# Shaping a minibinder for a Paenibacillus DUF3024 protein

How can a small helical protein cover a surface that mixes oily side chains, charged groups and exposed backbone? Burying nonpolar atoms is generally favorable, but polar groups stripped of water need new partners. This site on a DUF3024 domain-containing protein from Paenibacillus poses that problem for a 64-residue minibinder.

Target sequence: MNERIDPFTVKKVEYLLNGYIALKVPGYVRSDVRLIYQIEDNCLILTEERPSNETESWDRTDIVQFRWEENHWHVYARQEAESWQRVKEIAPNPCFEEQLEQVEIDPAGIFWTG

Starting binder: SLAAAFARVRSEEEFRALYRALLRSDPRGFESASRAEARRVIEIAERHAPGYRGSFRYWRILLQ

Predicted complex (target, then binder):
């Protein structure tokens, strides 16, 4: 059962993610790459966008999915084109900032593959 | 300036502490970082905090 995240948790996560994105993606590159996120139900997906070579649209690559279940954030990586796999090295944790830091450091190199 | 803030860093632990502090603050100064500042911060990170090389993945665009 996928429950929507409570508004206070959403607000806290958005505040942290907006700061994270601002730190990670400087203004001088914003015409060449963007990081965006979308929250639906209990899931938050962070996505990289780059301009398409052939159209005026943006090509999207999902980086990580965070799932809020039982008051813990579970971290998932893209397994294949259409599936997510929970990252065993990152234990579920109520603190989103700690989960985001694990993704940022990425010691196994599974999120930031380019 | 961003480069001035990181100039005192001498270890990965100090880098992490500063990075986390800046993440919690108003990051608008980072949005306006110049390419010269980016190069300097990346140099400091590569010297003292190699675990944070990925943090500057997008900063390296248009620097090479």
């Amino acid at each position: 059962m996928n429950e929507r995240i409570d508004p206070f948790t959403v607000k806290k996560v958005e505040y942290l993610l907006n700061g994270y994105i601002a730190l990670k993606v400087p203004g001088y590159v914003r015409s060449d790459v963007r990081l965006i996120y979308q929250i639906e139900d209990n899931c938050l997906i962070l996505t990289e966008e780059r301009p398409s070579n052939e159209t005026e649209s943006w090509d999207r690559t999902d980086i990580v999915q965070f799932r809020w279940e039982e008051n813990h954030w579970h971290v998932y990586a893209r397994q294949e084109a259409e599936s997510w796999q929970r990252v065993k090295e990152i234990a579920p944790n109520p603190c989103f900032e700690e989960q985001l830091e694990q993704v940022e450091i990425d010691p196994a190199g599974i999120f930031w593959t380019g | 300036s961003l480069a001035a803030a990181f100039a005192r860093v001498r270890s990965e632990e100090e880098f992490r502490a500063l990075y986390r502090a800046l993440l919690r603050s108003d990051p608008r100064g980072f949005e306006s970082a110049s390419r010269a500042e980016a190069r300097r911060v990346i140099e400091i990170a590569e010297r003292h905090a190699p675990g944070y090389r990925g943090s500057f993945r997008y900063w390296r665009i248009l620097l090479q």

Every structure and every effect on binding described here is computed rather than measured. Each mutant is made from and compared with the current lead, initially the starting binder.

## L23D/L63S

Problem: What happens when leucines in binder helices 2 and 5 turn polar?

Solution: Predicted affinity holds about steady. Binder L23 rests against target Y20, whereas D23 meets target L23. S63 gives up a faint touch on target Y28, and hydrogen bonds to target E104 and Y15 disappear elsewhere. The contacts do not explain this tolerance. Neither change is kept.

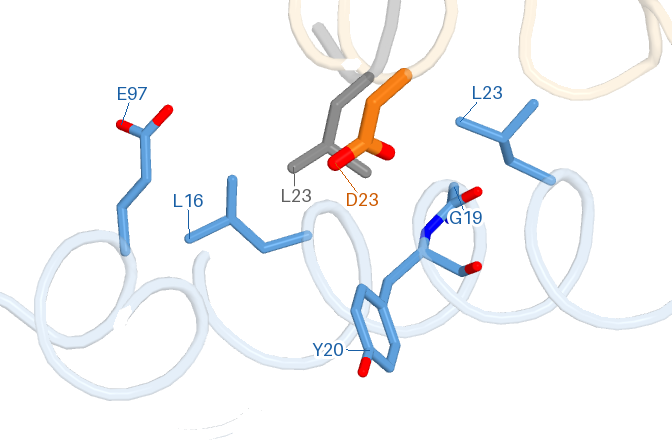
L23D near target L16, G19, Y20, L23 and E97, with the old side chain gray, the new one orange and target residues blue. Dashes in these pictures mark polar contacts in a single prediction; some don't hold up in repeat predictions, and the text doesn't count them.

## S34Q

Problem: How does a longer polar side chain fare in this binder loop?

Solution: Predicted affinity falls sharply. S34 only grazes target Y28, yet the glutamine mutant cannot be placed reliably on the target. So slight a contact leaves the loss unexplained.

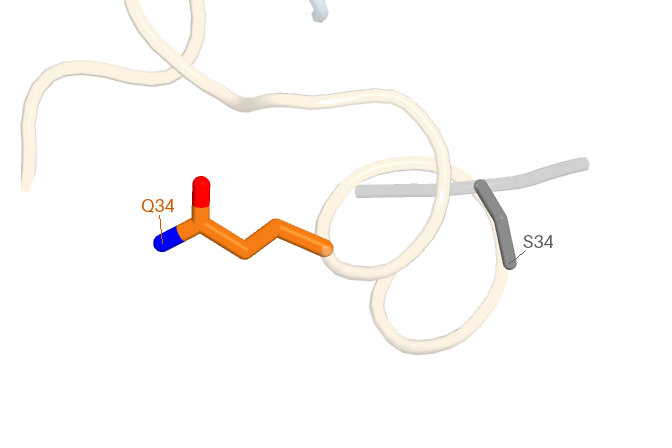
S34Q, with the mutant laid onto the earlier design's pose.

## Y19R/R57E

Problem: What follows from adding a positive charge to helix 2 and reversing one in helix 5?

Solution: The mutant comes out far behind in the prediction, with no dependable binding geometry. In the current lead, Y19 lies against target L23 and hydrogen-bonds to target E104, while R57 forms a salt bridge with target E48. Lost aromatic packing or repulsion between glutamates could be responsible.

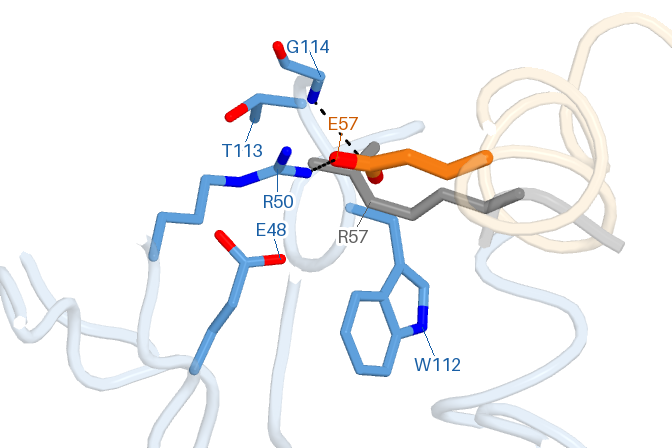
R57E beside target E48, R50, W112, T113 and G114.

## G54N

Problem: What does replacing a helix 5 glycine with asparagine do?

Solution: G54N is predicted to boost binding and joins the current lead. The backbone hydrogen bond to target K24 survives, while N54 also bonds to the backbone of target E104 and I105 and leans on target W112. Neighboring binder R53 gains a bond to target I105. The amide probably satisfies backbone groups that glycine cannot reach.

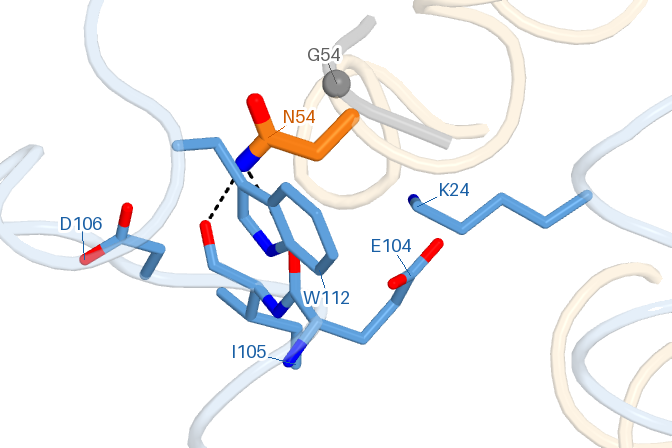
G54N among target K24, E104, I105, D106 and W112.

## Y58K

Problem: How does lysine compare with tyrosine in helix 5?

Solution: Predicted affinity plunges. Y58 nestles among target K24, V25, V33, L35, E48 and W112, hydrogen-bonding to E48; with lysine, no trustworthy complex emerges. Although lysine could pair with glutamate, a flexible, charged chain presumably fills this largely nonpolar pocket poorly.

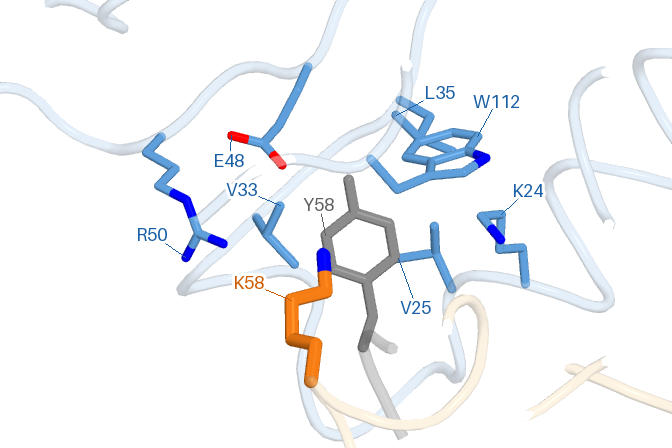
Y58K laid onto the earlier pose, with target K24, V25, V33, L35, E48, R50 and W112.

## R24E/S55G

Problem: What results from a charge reversal in helix 2 and a glycine in helix 5?

Solution: The pair is predicted to diminish binding. R24 forms a salt bridge with target E97 and bonds to the backbone of target Y15; E24, possibly repelled by the acid, holds neither. G55 keeps its backbone bond to target E104 but lacks serine's side-chain bond. Either loss could matter.

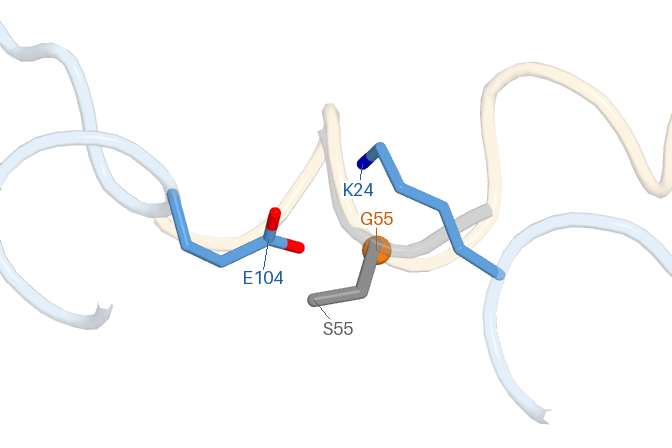
S55G next to target K24 and E104.

## L23M/A33V

Problem: What is the effect of methionine in helix 2 with valine in a loop?

Solution: Predicted affinity rises, and both changes enter the current lead. M23 retains leucine's contact with target Y20 and extends to target E97. V33, like alanine, merely brushes target Y28, against which binder L63 now settles. Closer packing may explain the gain, though neither change can claim it alone.

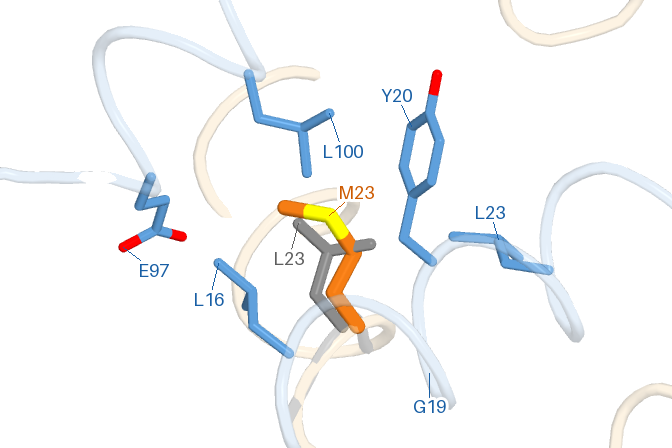
L23M amid target L16, G19, Y20, L23, E97 and L100.

## S32R

Problem: How does arginine perform in place of this loop serine?

Solution: The prediction is essentially unchanged, so the current lead stays. Neither residue engages the target consistently, suggesting that the added charge finds no partner in this setting.

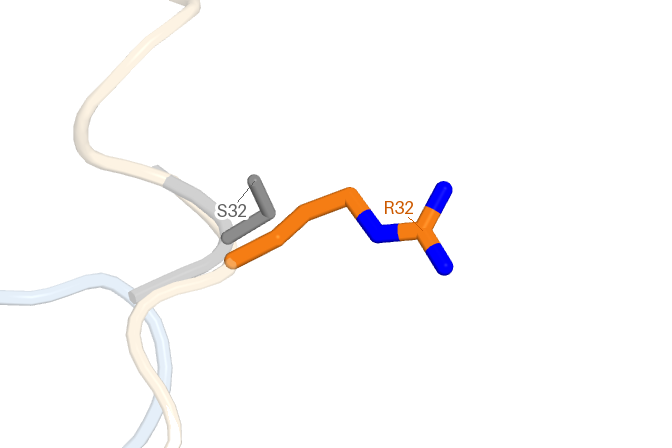
S32R, with no target residue near enough to draw.

## R57V/L63W

Problem: What happens when helix 5 takes on a valine and a tryptophan?

Solution: This mutant comes out behind in the prediction. R57 pairs with target E48, lies against target W112 and bonds to the backbone of target T113; valine only skims target K24. W63 makes less contact with target Y28 than leucine does, and binder R53 loses its bonds to the target backbone. Valine's low helix propensity or tryptophan's bulk may disturb the fit.

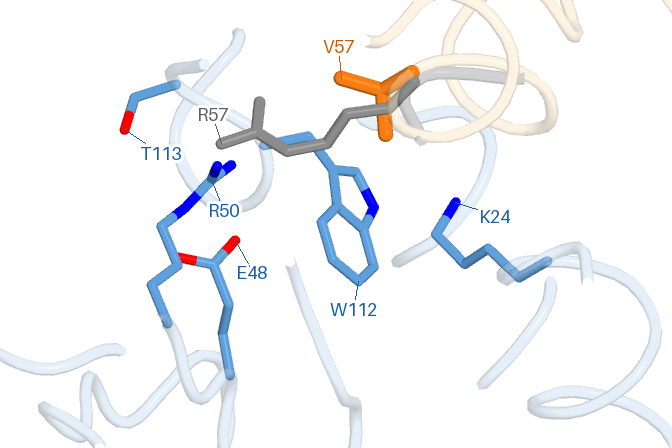
R57V near target K24, E48, R50, W112 and T113.

## E31D/S32R

Problem: What comes of shortening a helix 3 acid and placing arginine in the adjoining loop?

Solution: The combination comes out ahead in the prediction and becomes the current lead. D31 preserves the salt bridge to target R30, R32 now rests on target Y28, and binder F30 gains a backbone-to-backbone bond with target G27. Since S32R alone is neutral, the shorter acid appears to matter, perhaps by drawing this segment closer.

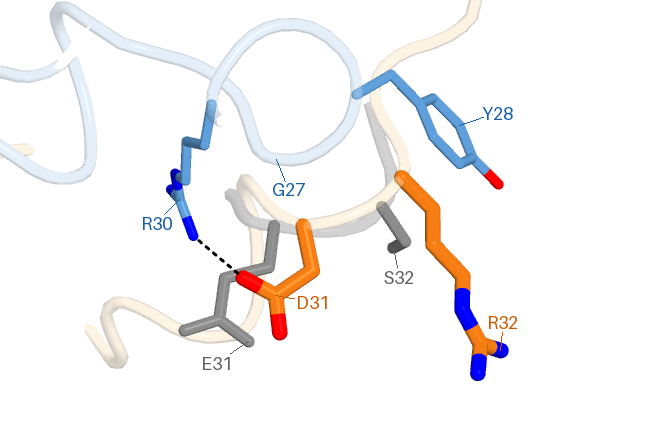
E31D/S32R facing target G27, Y28 and R30.

## R32L/R53I

Problem: How do branched nonpolar residues compare with arginines in the loop and helix 5?

Solution: Predicted affinity falls. L32 still covers target Y28, but I53 loses arginine's hydrogen bonds to the backbone of target I105 and D106. Binder F30 also lets go of target G27. Isoleucine's lack of side-chain donors is a plausible cause, though R32L may contribute.

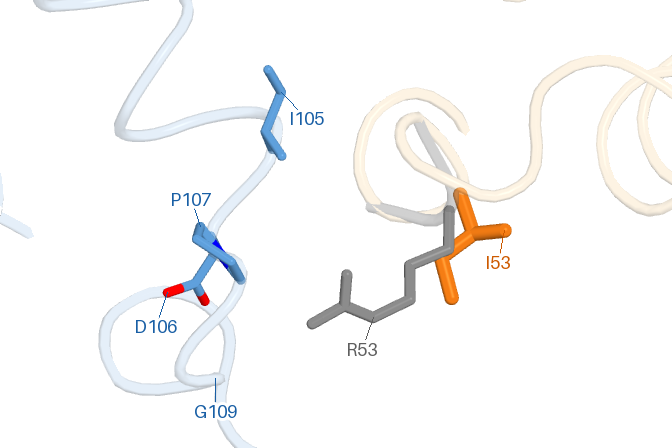
R53I beside target I105, D106, P107 and G109.

## F30L/R32S

Problem: What if a helix 3 phenylalanine becomes leucine while the loop arginine reverts to serine?

Solution: These changes are predicted to diminish binding greatly. F30 sits against target A22 and L23, and R32 against target Y28; neither replacement keeps a lasting contact. The binder shifts, and its Y19 parts from target E104. Earlier leads manage with S32, so the ring may be what anchors this region.

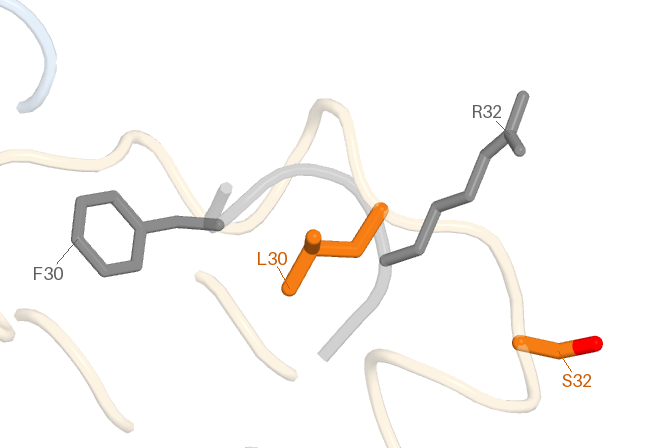
F30L/R32S, with the old binder laid onto the new pose.

## R57A

Problem: What does trimming this helix 5 arginine to alanine do?

Solution: Predicted binding stays about level, and the current lead keeps R57. Alanine abandons target E48, W112 and T113, but also removes a positive charge near target R50. Meanwhile, binder I61 and L62 pick up target D32 and Y28, respectively. These effects may cancel, which suggests that losing arginine does not by itself explain the earlier mutants at this position.

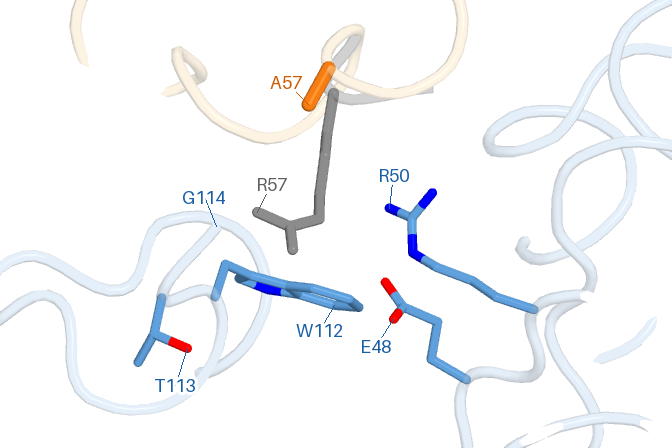
R57A near target E48, R50, W112, T113 and G114.

## Y58F/W59M

Problem: How does helix 5 respond when tyrosine sheds its hydroxyl and tryptophan becomes methionine?

Solution: Predicted affinity drops. F58 occupies the same pocket but cannot hydrogen-bond to target E48. M59 stays against target P26 without tryptophan's bond to the backbone of target L23. Binder Y19 also loses target E104. Packing alone seems insufficient, although the two changes cannot be separated.

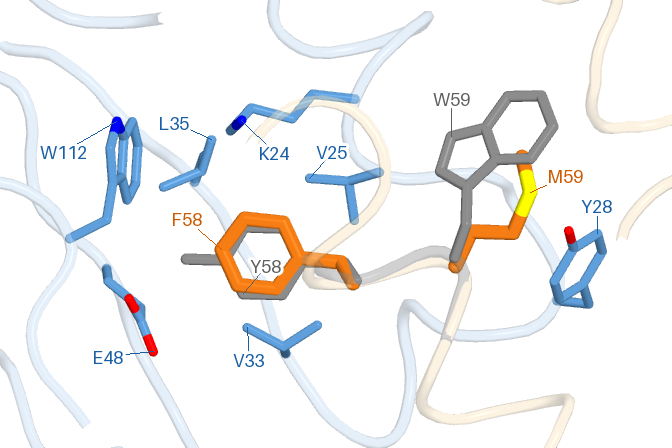
Y58F/W59M among target K24, V25, Y28, V33, L35, E48 and W112.

## S55N/Y58G

Problem: What results from asparagine and glycine about a turn apart in helix 5?

Solution: The prediction puts this mutant far behind. N55 touches target E104 without serine's hydrogen bonds, and G58 scarcely reaches target K24 and V29. Binder R53 and I61 lose contacts too. Emptying the tyrosine pocket is the likeliest cause, consistent with Y58K, but S55N may add to it.

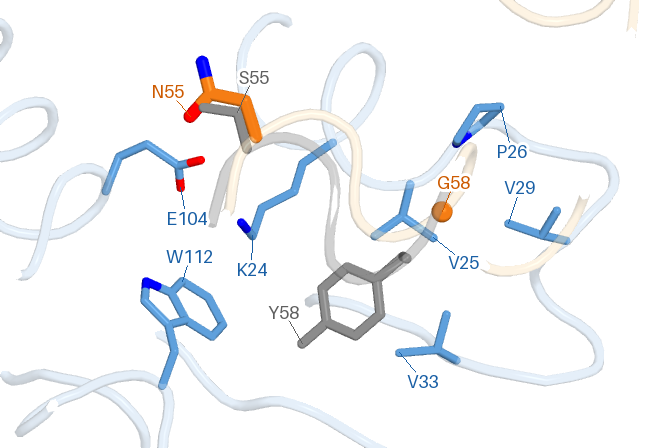
S55N/Y58G with target K24, V25, P26, V29, V33, E104 and W112.

## M23L/W59Y

Problem: What happens when leucine returns to helix 2 and tyrosine replaces tryptophan in helix 5?

Solution: Predicted affinity hardly moves, and neither change is adopted. Binder L23 keeps target Y20 and adds target L16. Y59 preserves the packing against target P26 and the bond to the backbone of target L23. Another aromatic hydrogen-bond donor can apparently stand in for tryptophan.

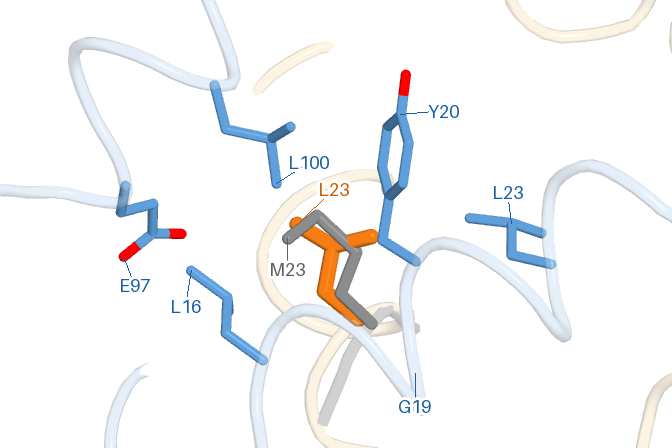
M23L amid target L16, G19, Y20, L23, E97 and L100.

## What this target wants

The best design carries L23M/E31D/S32R/A33V/G54N. It comes out far ahead of the start in the prediction, with a confidently modelled interface.

Final binder: SLAAAFARVRSEEEFRALYRALMRSDPRGFDRVSRAEARRVIEIAERHAPGYRNSFRYWRILLQ

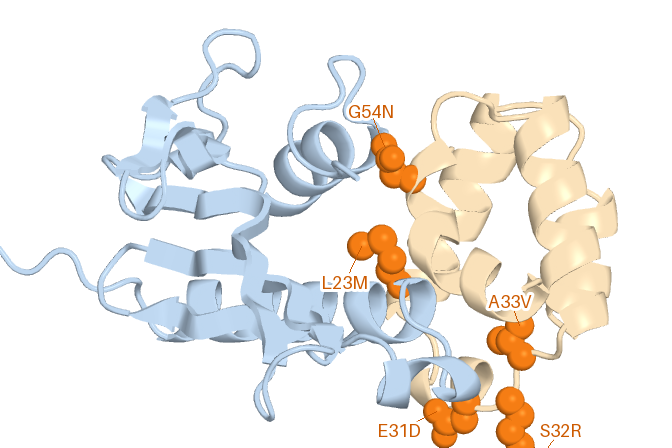
The final complex, with the target pale blue, the binder pale orange and side chains that differ from the start as orange spheres.

The predictions favor aromatic anchors on the binder: Y58 in the pocket beside target E48, a ring that donates a hydrogen bond at position 59, and probably F30 and Y19 against target L23. Around them, they favor polar side chains that meet the target's E104 to D106 stretch, most clearly N54, with R53 and S55 supported only by paired changes. Binder R24 and D31 appear to complement target E97 and R30, and R32 covers target Y28 when D31 accompanies it.

Binder positions 23 and 57 look more forgiving. The predictions argue against losing the ring at 58 or putting glutamine at 34 and, less directly, against placing acids opposite target E48 or E97, or trading donors to the target backbone for purely nonpolar side chains.